The target is the bacterial large ribosomal subunit protein uL29.

Target sequence: MKNYELREMDIAELKLQLQELNRTMFNLRYQKITNRLENNLRIRDVRREIARVNTIITEKTKSVERKA

Starting antibody Fv, numbered sequentially along each chain: VH: QVQLQQSGSEMARPGASVKLPCKASGDISKVLAYHWVKQRHGHGPEWIGNILIRLEVENYAEKFKNKVTLTVDRSSRTVYMHLSRLTSEDSAVYYCTRLNYSGSLDYWGQGTSLTVSS VL: DILMTQTPLSLPVSLGDQASISCRSSQNLLNSDGYNNLEWYLQRPGQSPKLLIYKASNRASGVPDRFSGSGSGTDFTLKISRVEAEDLGIYYCFQSSRFPDTFGGGTKLEIK

Here is the predicted structure of the unmutated complex.
């Protein structure tokens, strides 16, 4: 879980990460509802990553707006 | 240049397991995901699943969920596909491919030909 | 699962002809970002698939401009303006808008 890797990405790259994380979260929730999810920590880990990516997008958006 | 190196052919008996490597030539820390595709001779490709590299979280098509396990070894830059309880229907070429930041599968390995025979 | 239906299954051509390949999805592929995550691949005999078009209409790097993709929603088309010998093989459409990702059945472009 190396946050510096995320901070080196630009906003477009982070949005693609978010898109794939959201698809993954949908799939994990479906597995849980159908009793096929063996590791419930996966949902927590993906949720935390989504939150991290959103925070970094917000930070980068505010930095760009200040310089504009 | 990113290259994906796969073994050329693998042989196995029914009931066995196999571990297919896909080694990247470059840094994978910024790769979004690796996808795996099955193609039986004379048929079109089938999407198996993917692994997100940062979290090492897998997604599988339903057909493959209890057949396939995807893993990654970051230190060797190798993604692995584990196939279990092999049958003759698992005989196919297996491709690994990279999900790029445009959201497309732009680089493909040359494929591993798996033959399962009794 | 989204069914991807390609027509025709086989397309015999002469070199220099225009070719047109159709792909229809069982569900709308248009995402909230305004893009269809629809791709076209060429697979030559004995080779892995090669990306031609992504997001329905964008040519991948190094792909000649005689290839063009179009369409939105459920109906997509790949056109080749002047077929060359290197264009022969099997063309597949592929979607990643809806889980799980799925391929079309393929269209074989071959010399008549």
């Amino acid at each position: 879980m190396k946050n510096y890797e995320l901070r080196e990405m630009d906003i477009a790259e982070l949005k693609l990460q978010l898109q794939e994380l959201n698809r993954t979260m949908f799939n994990l929730r479906y597995q849980k509802i159908t009793n096929r999810l063996e590791n419930n920590l996966r949902i927590r880990d993906v949720r935390r990553e989504i939150a991290r990516v959103n925070t970094i997008i917000t930070e980068k958006t505010k930095s760009v707006e200040r310089k504009a | 240049q990113v290259q994906l190196q796969q073994s050329g052919s693998e042989m196995a008996r029914p009931g066995a397991s196999v571990k297919l490597p896909c080694k990247a030539s470059g840094d994978i820390s910024k790769v979004l995901a690796y996808h795996w595709v099955k193609q039986r001779h004379g048929h079109g490709p089938e999407w198996i699943g993917n692994i997100l590299i940062r979290l090492e979280v897998e997604n599988y098509a339903e057909k493959f969920k209890n057949k396939v396990t995807l893993t990654v070894d970051r230190s060797s830059r190798t993604v692995y596909m584990h196939l279990s309880r092999l049958t003759s229907e698992d005989s196919a070429v297996y491709y690994c491919t990279r999900l790029n930041y445009s959201g497309s599968l732009d680089y493909w390995g040359q494929g591993t030909s798996l033959t399962v025979s009794s | 699962d989204i069914l991807m239906t390609q027509t025709p299954l086989s397309l015999p051509v002469s070199l220099g002809d225009q070719a047109s390949i159709s792909c229809r999805s069982s569900q709308n592929l248009l995402n909230s970002d305004g893009y269809n995550n629809l791709e076209w691949y060429l697979q030559r005999p004995g080779q892995s698939p090669k990306l031609l078009i992504y997001k329905a209409s964008n040519r991948a790097s190094g792909v000649p401009d005689r290839f063009s993709g179009s369409g939105s929603g459920t109906d997509f088309t790949l056109k080749i303006s002047r077929v060359e010998a290197e264009d022969l093989g099997i063309y597949y459409c592929f979607q990643s808008s809806r889980f799980p990702d799925t391929f079309g059945g393929g269209t074989k472009l071959e010399i008549k």

All structures and changes in binding described here are computed predictions, not laboratory measurements.

The first variant carries heavy-chain Y101L and ranks level with the starting design, which remains the template. Tyrosine and leucine both rest against target E13 from CDR-H3, so the aromatic ring seems dispensable for that contact. New contacts from heavy-chain N50 and L52 to target E20 bring no net gain.

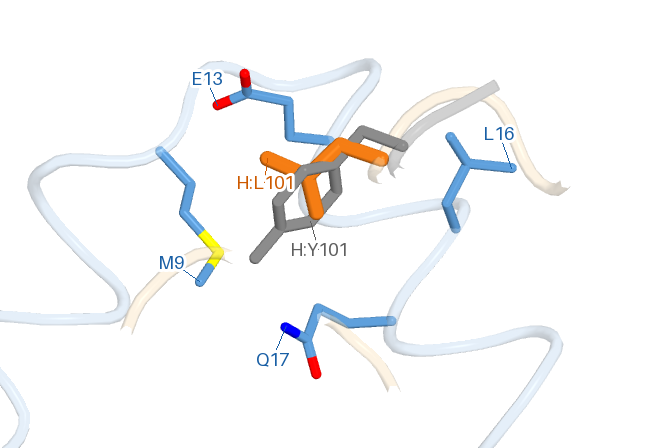
Heavy-chain Y101L, with the old side chain in gray, the new one in orange, and target M9, E13, L16 and Q17 in blue. Each close-up shows one of several predicted models, with close polar atoms joined by dashes; some don't hold up in repeat predictions, and the text doesn't count them.

Heavy-chain V57F with light-chain N31Y ranks lower, and the template stays. In CDR-H2, valine lies against target R42 and V46, and phenylalanine extends to T24 and L28 as well. The CDR-L1 tyrosine meets target R23, where asparagine only grazed Q19. However, heavy-chain L52 leaves target T24, and heavy-chain N59 loses its hydrogen bond to target N27. The added bulk may displace useful neighbors, though neither replacement is tested alone.

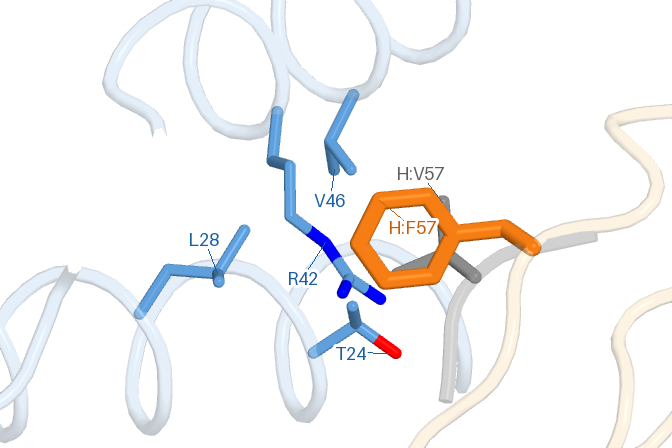
Heavy-chain V57F beside target T24, L28, R42 and V46.

Light-chain R98Q is expected to give a stronger binder and becomes the template. Both side chains at this CDR-L3 position only brush target R23, so the contacts do not explain the gain. Removing a positive charge near that arginine plausibly eases repulsion.

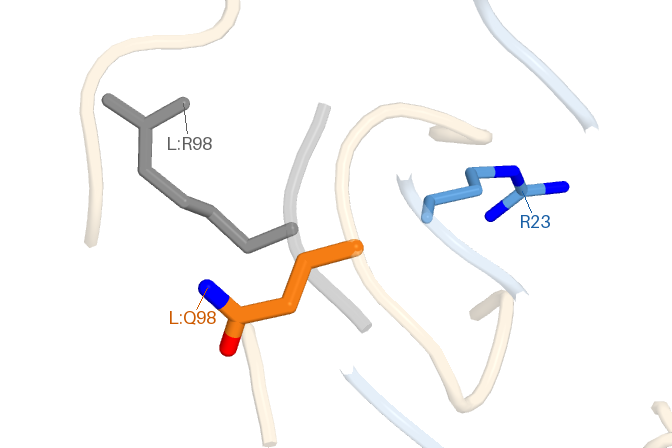
Light-chain R98Q near target R23.

With heavy-chain N59G, the design ranks far lower and is set aside. This CDR-H2 asparagine hydrogen-bonds to target T24 and N27, whereas glycine has no side chain and hardly reaches N27. The salt bridge from heavy-chain R74 to target E5 also disappears. Since the replacement comes alone, it is good evidence that the amide helps hold the binder against the target helix.

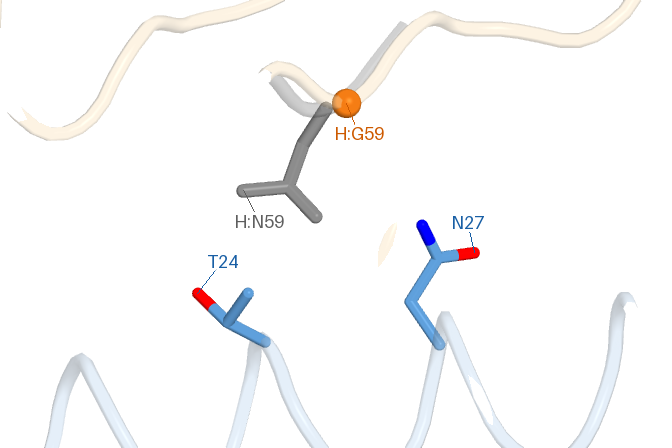
Heavy-chain N59G with target T24 and N27.

Pairing heavy-chain L55F with light-chain S97T is expected to yield a much weaker binder, and neither is kept. The CDR-H2 leucine contacts target M1, V46 and E49, while phenylalanine retains only E49 and turns toward Q17 and L21. Next door, heavy-chain R54 loses its hydrogen bond to the target K2 backbone and its contact with L6. Light-chain 97 remains marginal to target R23, so an oversized ring disturbing CDR-H2 is the likelier, though unproven, cause.

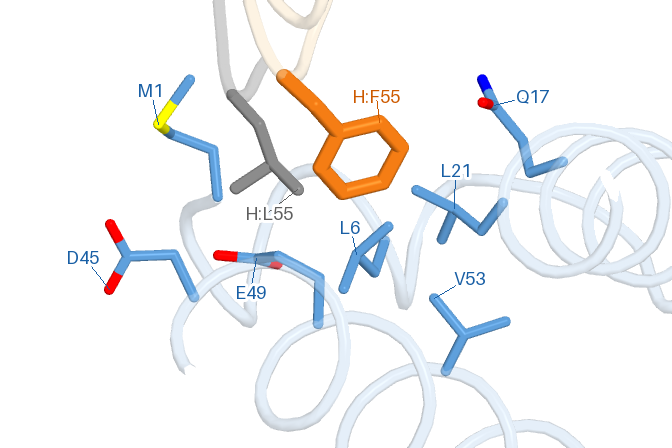
Heavy-chain L55F among target M1, Q17, L21 and E49.

Heavy-chain L55I together with heavy-chain E58P ranks higher, and both enter the template. Isoleucine keeps leucine's contacts with target V46 and E49, though not M1 in this model. Proline gives up glutamate's salt bridge to target R42 and simply rests against that residue. A branched side chain and a proline could stiffen CDR-H2 in a suitable shape, but their contributions cannot be separated.

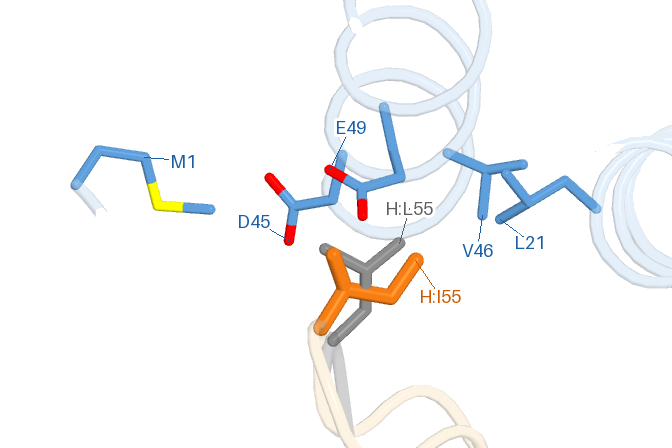
Heavy-chain L55I with target M1, V46 and E49.

The variant with heavy-chain Y101K holds a similar rank, leaving the template unchanged. Tyrosine here touches target M9 and E13, while lysine drops M9 and forms a salt bridge with E13. Exposed charge pairs often earn little, because water already solvates both partners well.

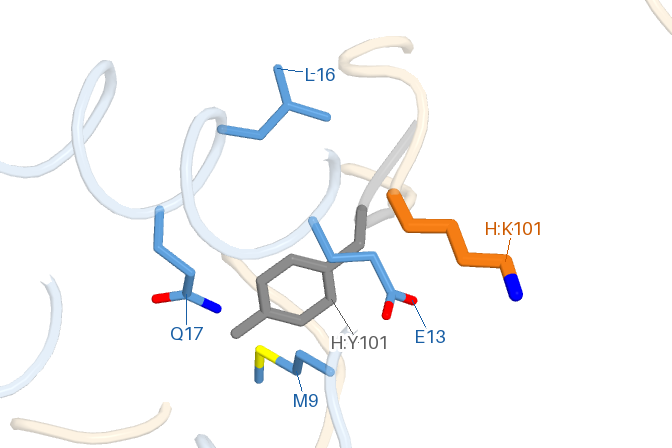
Heavy-chain Y101K with target M9, E13, L16 and Q17.

A stronger binder is expected from heavy-chain L32I plus light-chain F99L, and this variant becomes the template. In CDR-H1, isoleucine covers target L16, Q17 and E20 just as leucine did. In CDR-L3, leucine keeps target R23 and N27 but releases T24. Heavy-chain R54 gains contact with target M1, and heavy-chain Y101 with target L16. One or both replacements may let the surrounding loops settle more closely.

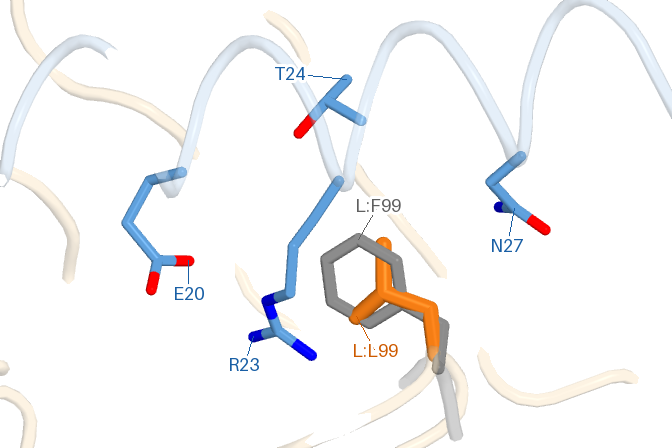
Light-chain F99L beside target E20, R23, T24 and N27.

Heavy-chain Y101K, now combined with light-chain S97R, leaves the rank essentially unchanged and is not adopted. In this template, the tyrosine contacts target E13 and L16 and hydrogen-bonds to Q17. Lysine keeps only the E13 contact, which suggests that the others are dispensable. Light-chain 97 stays at the fringe of target R23.

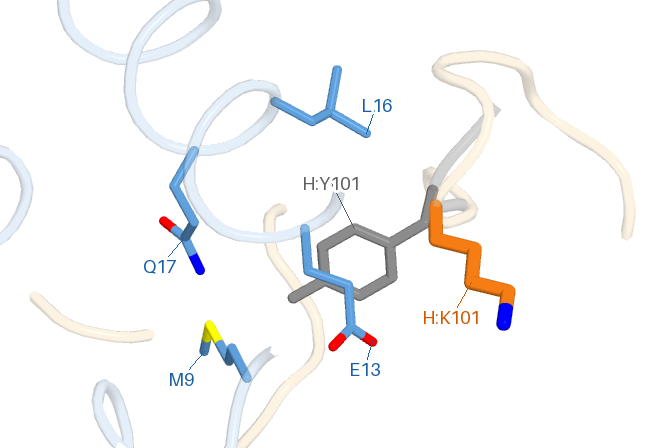
Heavy-chain Y101K next to target E13, L16 and Q17.

Heavy-chain V31T with light-chain S97R ranks alongside the template, which stays. Threonine resembles valine in shape, and both merely skim target Q17 from CDR-H1, so the added hydroxyl has little to work with. The arginine remains peripheral, and a new hydrogen bond from light-chain Y35 to target Q19 brings no evident benefit.

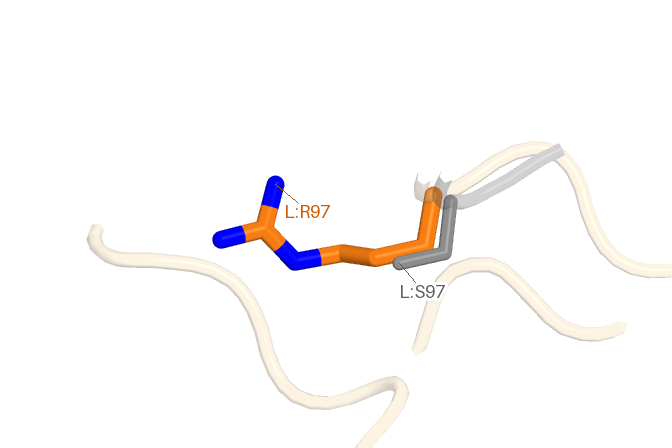
Light-chain S97R, with no target residue close enough to be drawn.

Combining heavy-chain P58Y and light-chain S97N gives a variant that ranks lower and is dropped. Proline rests against target R42, but tyrosine finds no stable partner, and light-chain 97 remains marginal. Heavy-chain S29 and R74 both lose target E5, while heavy-chain K30 trades target M9 for a salt bridge with E8. Losing hold of R42 and the target's N-terminal region may account for the decline.

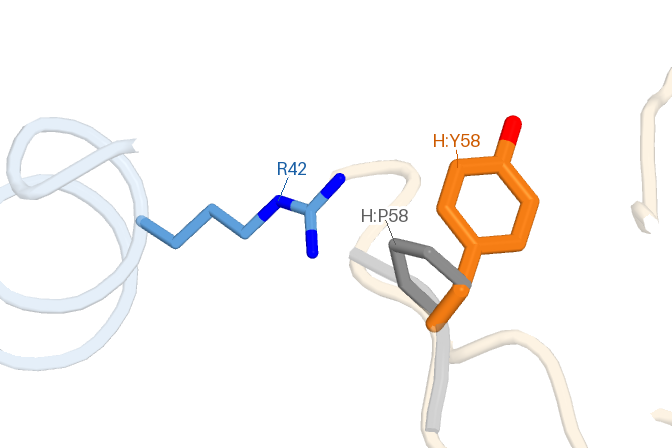
Heavy-chain P58Y near target R42.

Little change in binding is expected from heavy-chain Y34F with light-chain S97R, and the template is retained. Neither aromatic residue at this CDR-H1 position engages the target consistently, and the arginine again stays at the edge. Light-chain Y35 and N37 gain hydrogen bonds to target Q19, perhaps offsetting contacts lost by heavy-chain R54 and Y101.

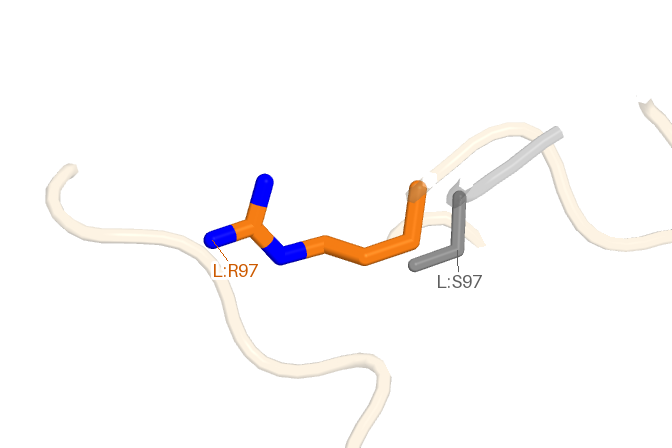
Light-chain S97R, with no target residue within drawing range.

The variant carrying heavy-chain S29L and heavy-chain I32H is expected to be a weaker binder and goes no further. Serine contacts target E5, whereas leucine has no lasting partner. Isoleucine covers target L16, Q17 and E20, but histidine only grazes Q17. Heavy-chain K30 and I55 also lose target M9 and M1, respectively. A polar ring probably suits the patch around target L16 poorly, although either replacement could be responsible.

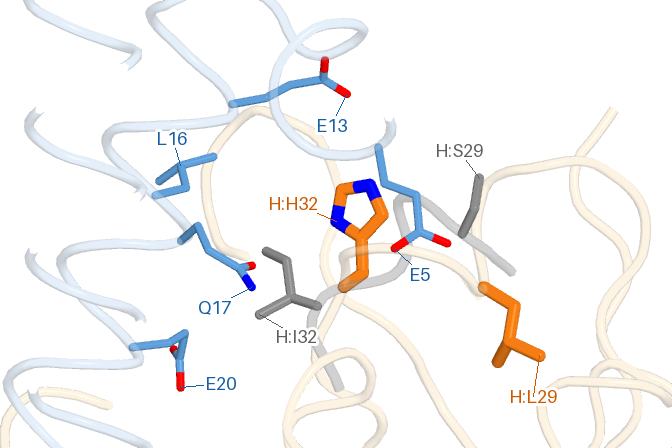
Heavy-chain I32H and S29L with target E5, L16, Q17 and E20.

On its own, light-chain S97R ranks on a par with the template and is not kept. Like serine, arginine scarcely reaches target R23. This suggests that it was also neutral in the earlier pairs, and that a positive charge is more easily tolerated here than at light-chain 98.

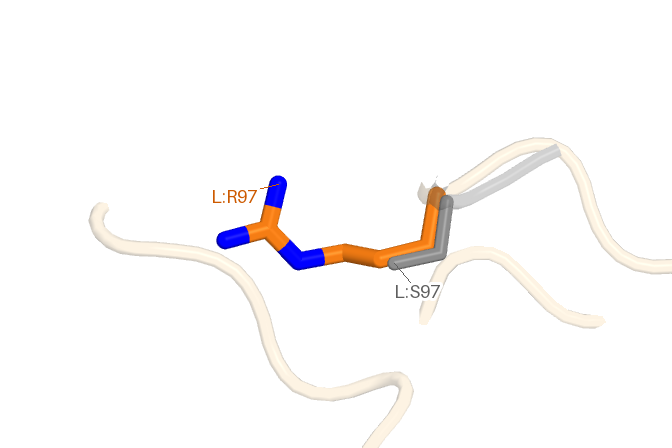
Light-chain S97R, shown without target residues because none is close enough.

Heavy-chain N100G makes no appreciable difference to the rank, so the template stands. Neither residue at this CDR-H3 position holds a contact with the target. Compare heavy-chain 59, where the same replacement removes hydrogen bonds to the target: the value of an asparagine appears to depend on its partners.

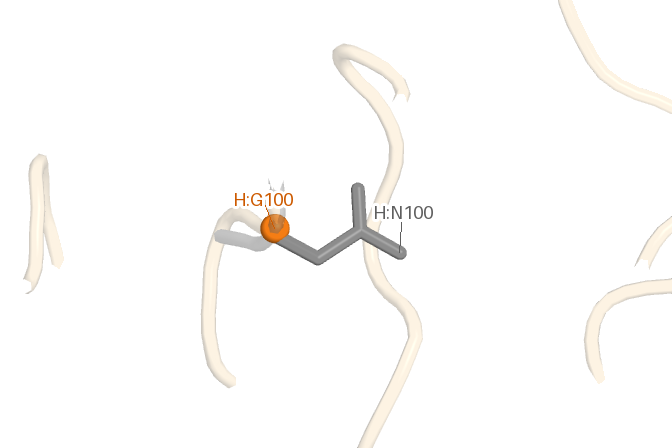
Heavy-chain N100G, with no target residue near enough to show.

With heavy-chain I32P, binding is expected to stay comparable, and isoleucine is retained. Proline covers the same target L16, Q17 and E20. Heavy-chain K30 gains a backbone hydrogen bond to target Q17, while heavy-chain Y101 loses target L16 and Q17. Nonpolar side chains of several shapes seem able to serve this patch.

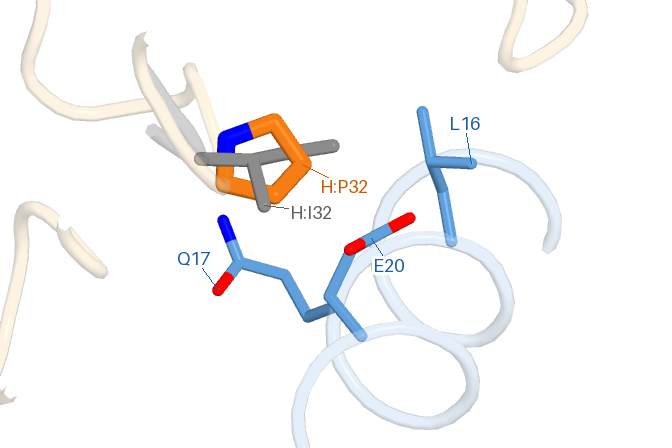
Heavy-chain I32P against target L16, Q17 and E20.

Light-chain S96Y with light-chain L99P ranks far lower, and both are discarded. The direct contacts do not explain this, since position 96 keeps its backbone hydrogen bond to target R23 and proline still meets R23 and N27. Elsewhere, light-chain Q98 reaches target F26, and heavy-chain N59 loses its hydrogen bond to target T24 while coming against N27. A bulky ring, a constrained backbone or both may reshape CDR-L3 and disturb that important neighbor.

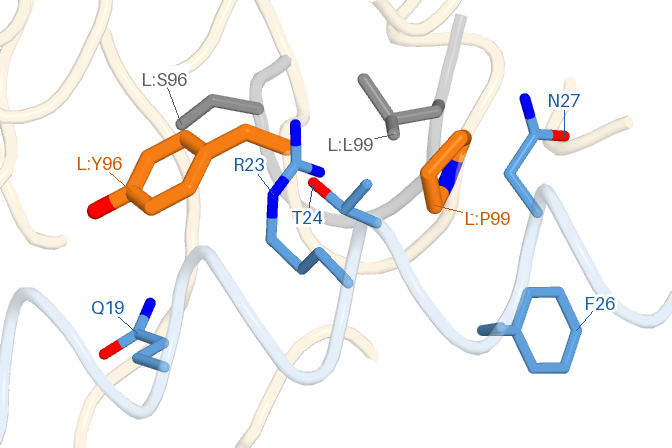
Light-chain L99P and S96Y with target R23, T24, F26 and N27.

Heavy-chain P58E with light-chain D33Q roughly matches the template in rank and does not replace it. Glutamate restores the salt bridge to target R42, while CDR-L1 position 33 only skirts target Q19 with either residue. Glutamate and proline both seem workable at heavy-chain 58, which hints that the earlier gain owed something to heavy-chain L55I.

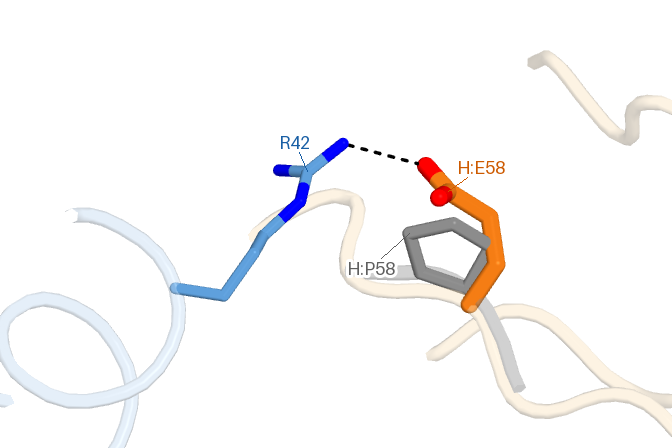
Heavy-chain P58E beside target R42.

The best design is the last template, carrying heavy-chain L32I, L55I and E58P and light-chain R98Q and F99L. It ranks far higher than the start, and its interface is predicted with confidence.

Final sequence: VH: QVQLQQSGSEMARPGASVKLPCKASGDISKVIAYHWVKQRHGHGPEWIGNILIRIEVPNYAEKFKNKVTLTVDRSSRTVYMHLSRLTSEDSAVYYCTRLNYSGSLDYWGQGTSLTVSS VL: DILMTQTPLSLPVSLGDQASISCRSSQNLLNSDGYNNLEWYLQRPGQSPKLLIYKASNRASGVPDRFSGSGSGTDFTLKISRVEAEDLGIYYCFQSSQLPDTFGGGTKLEIK

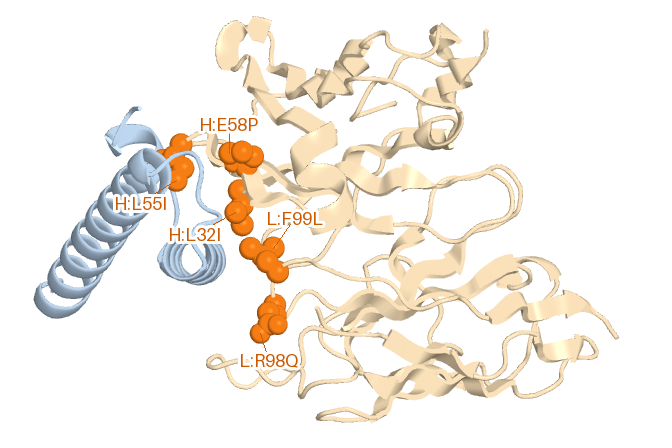
The final complex, with the target in pale blue, the binder in pale orange, and side chains that differ from the start as orange spheres.

For this target, the predictions favor a binder with hydrogen-bonding asparagine at heavy-chain 59, facing target T24 and N27. They favor modest nonpolar side chains at heavy-chain 32 against target L16, Q17 and E20, at heavy-chain 55 and 57 around target V46, and at light-chain 99 beside target R23 and N27. Heavy-chain 58 can meet target R42 with proline or glutamate, and light-chain 98 does better with neutral glutamine than with arginine.

The modelled interface also includes salt bridges from heavy-chain R54 to target E5 and E49, heavy-chain R74 to target E5, and light-chain D101 to target R23, although these residues are never varied. Heavy-chain 31, 34, 100 and 101 tolerate the replacements tried without gain, as light-chain 97 does arginine.

The predictions argue most clearly against removing the side chain at heavy-chain 59. They also discourage aromatic rings at heavy-chain 32, 55, 57 and 58, and tyrosine at light-chain 96 combined with proline at 99, though all of that evidence comes from paired replacements.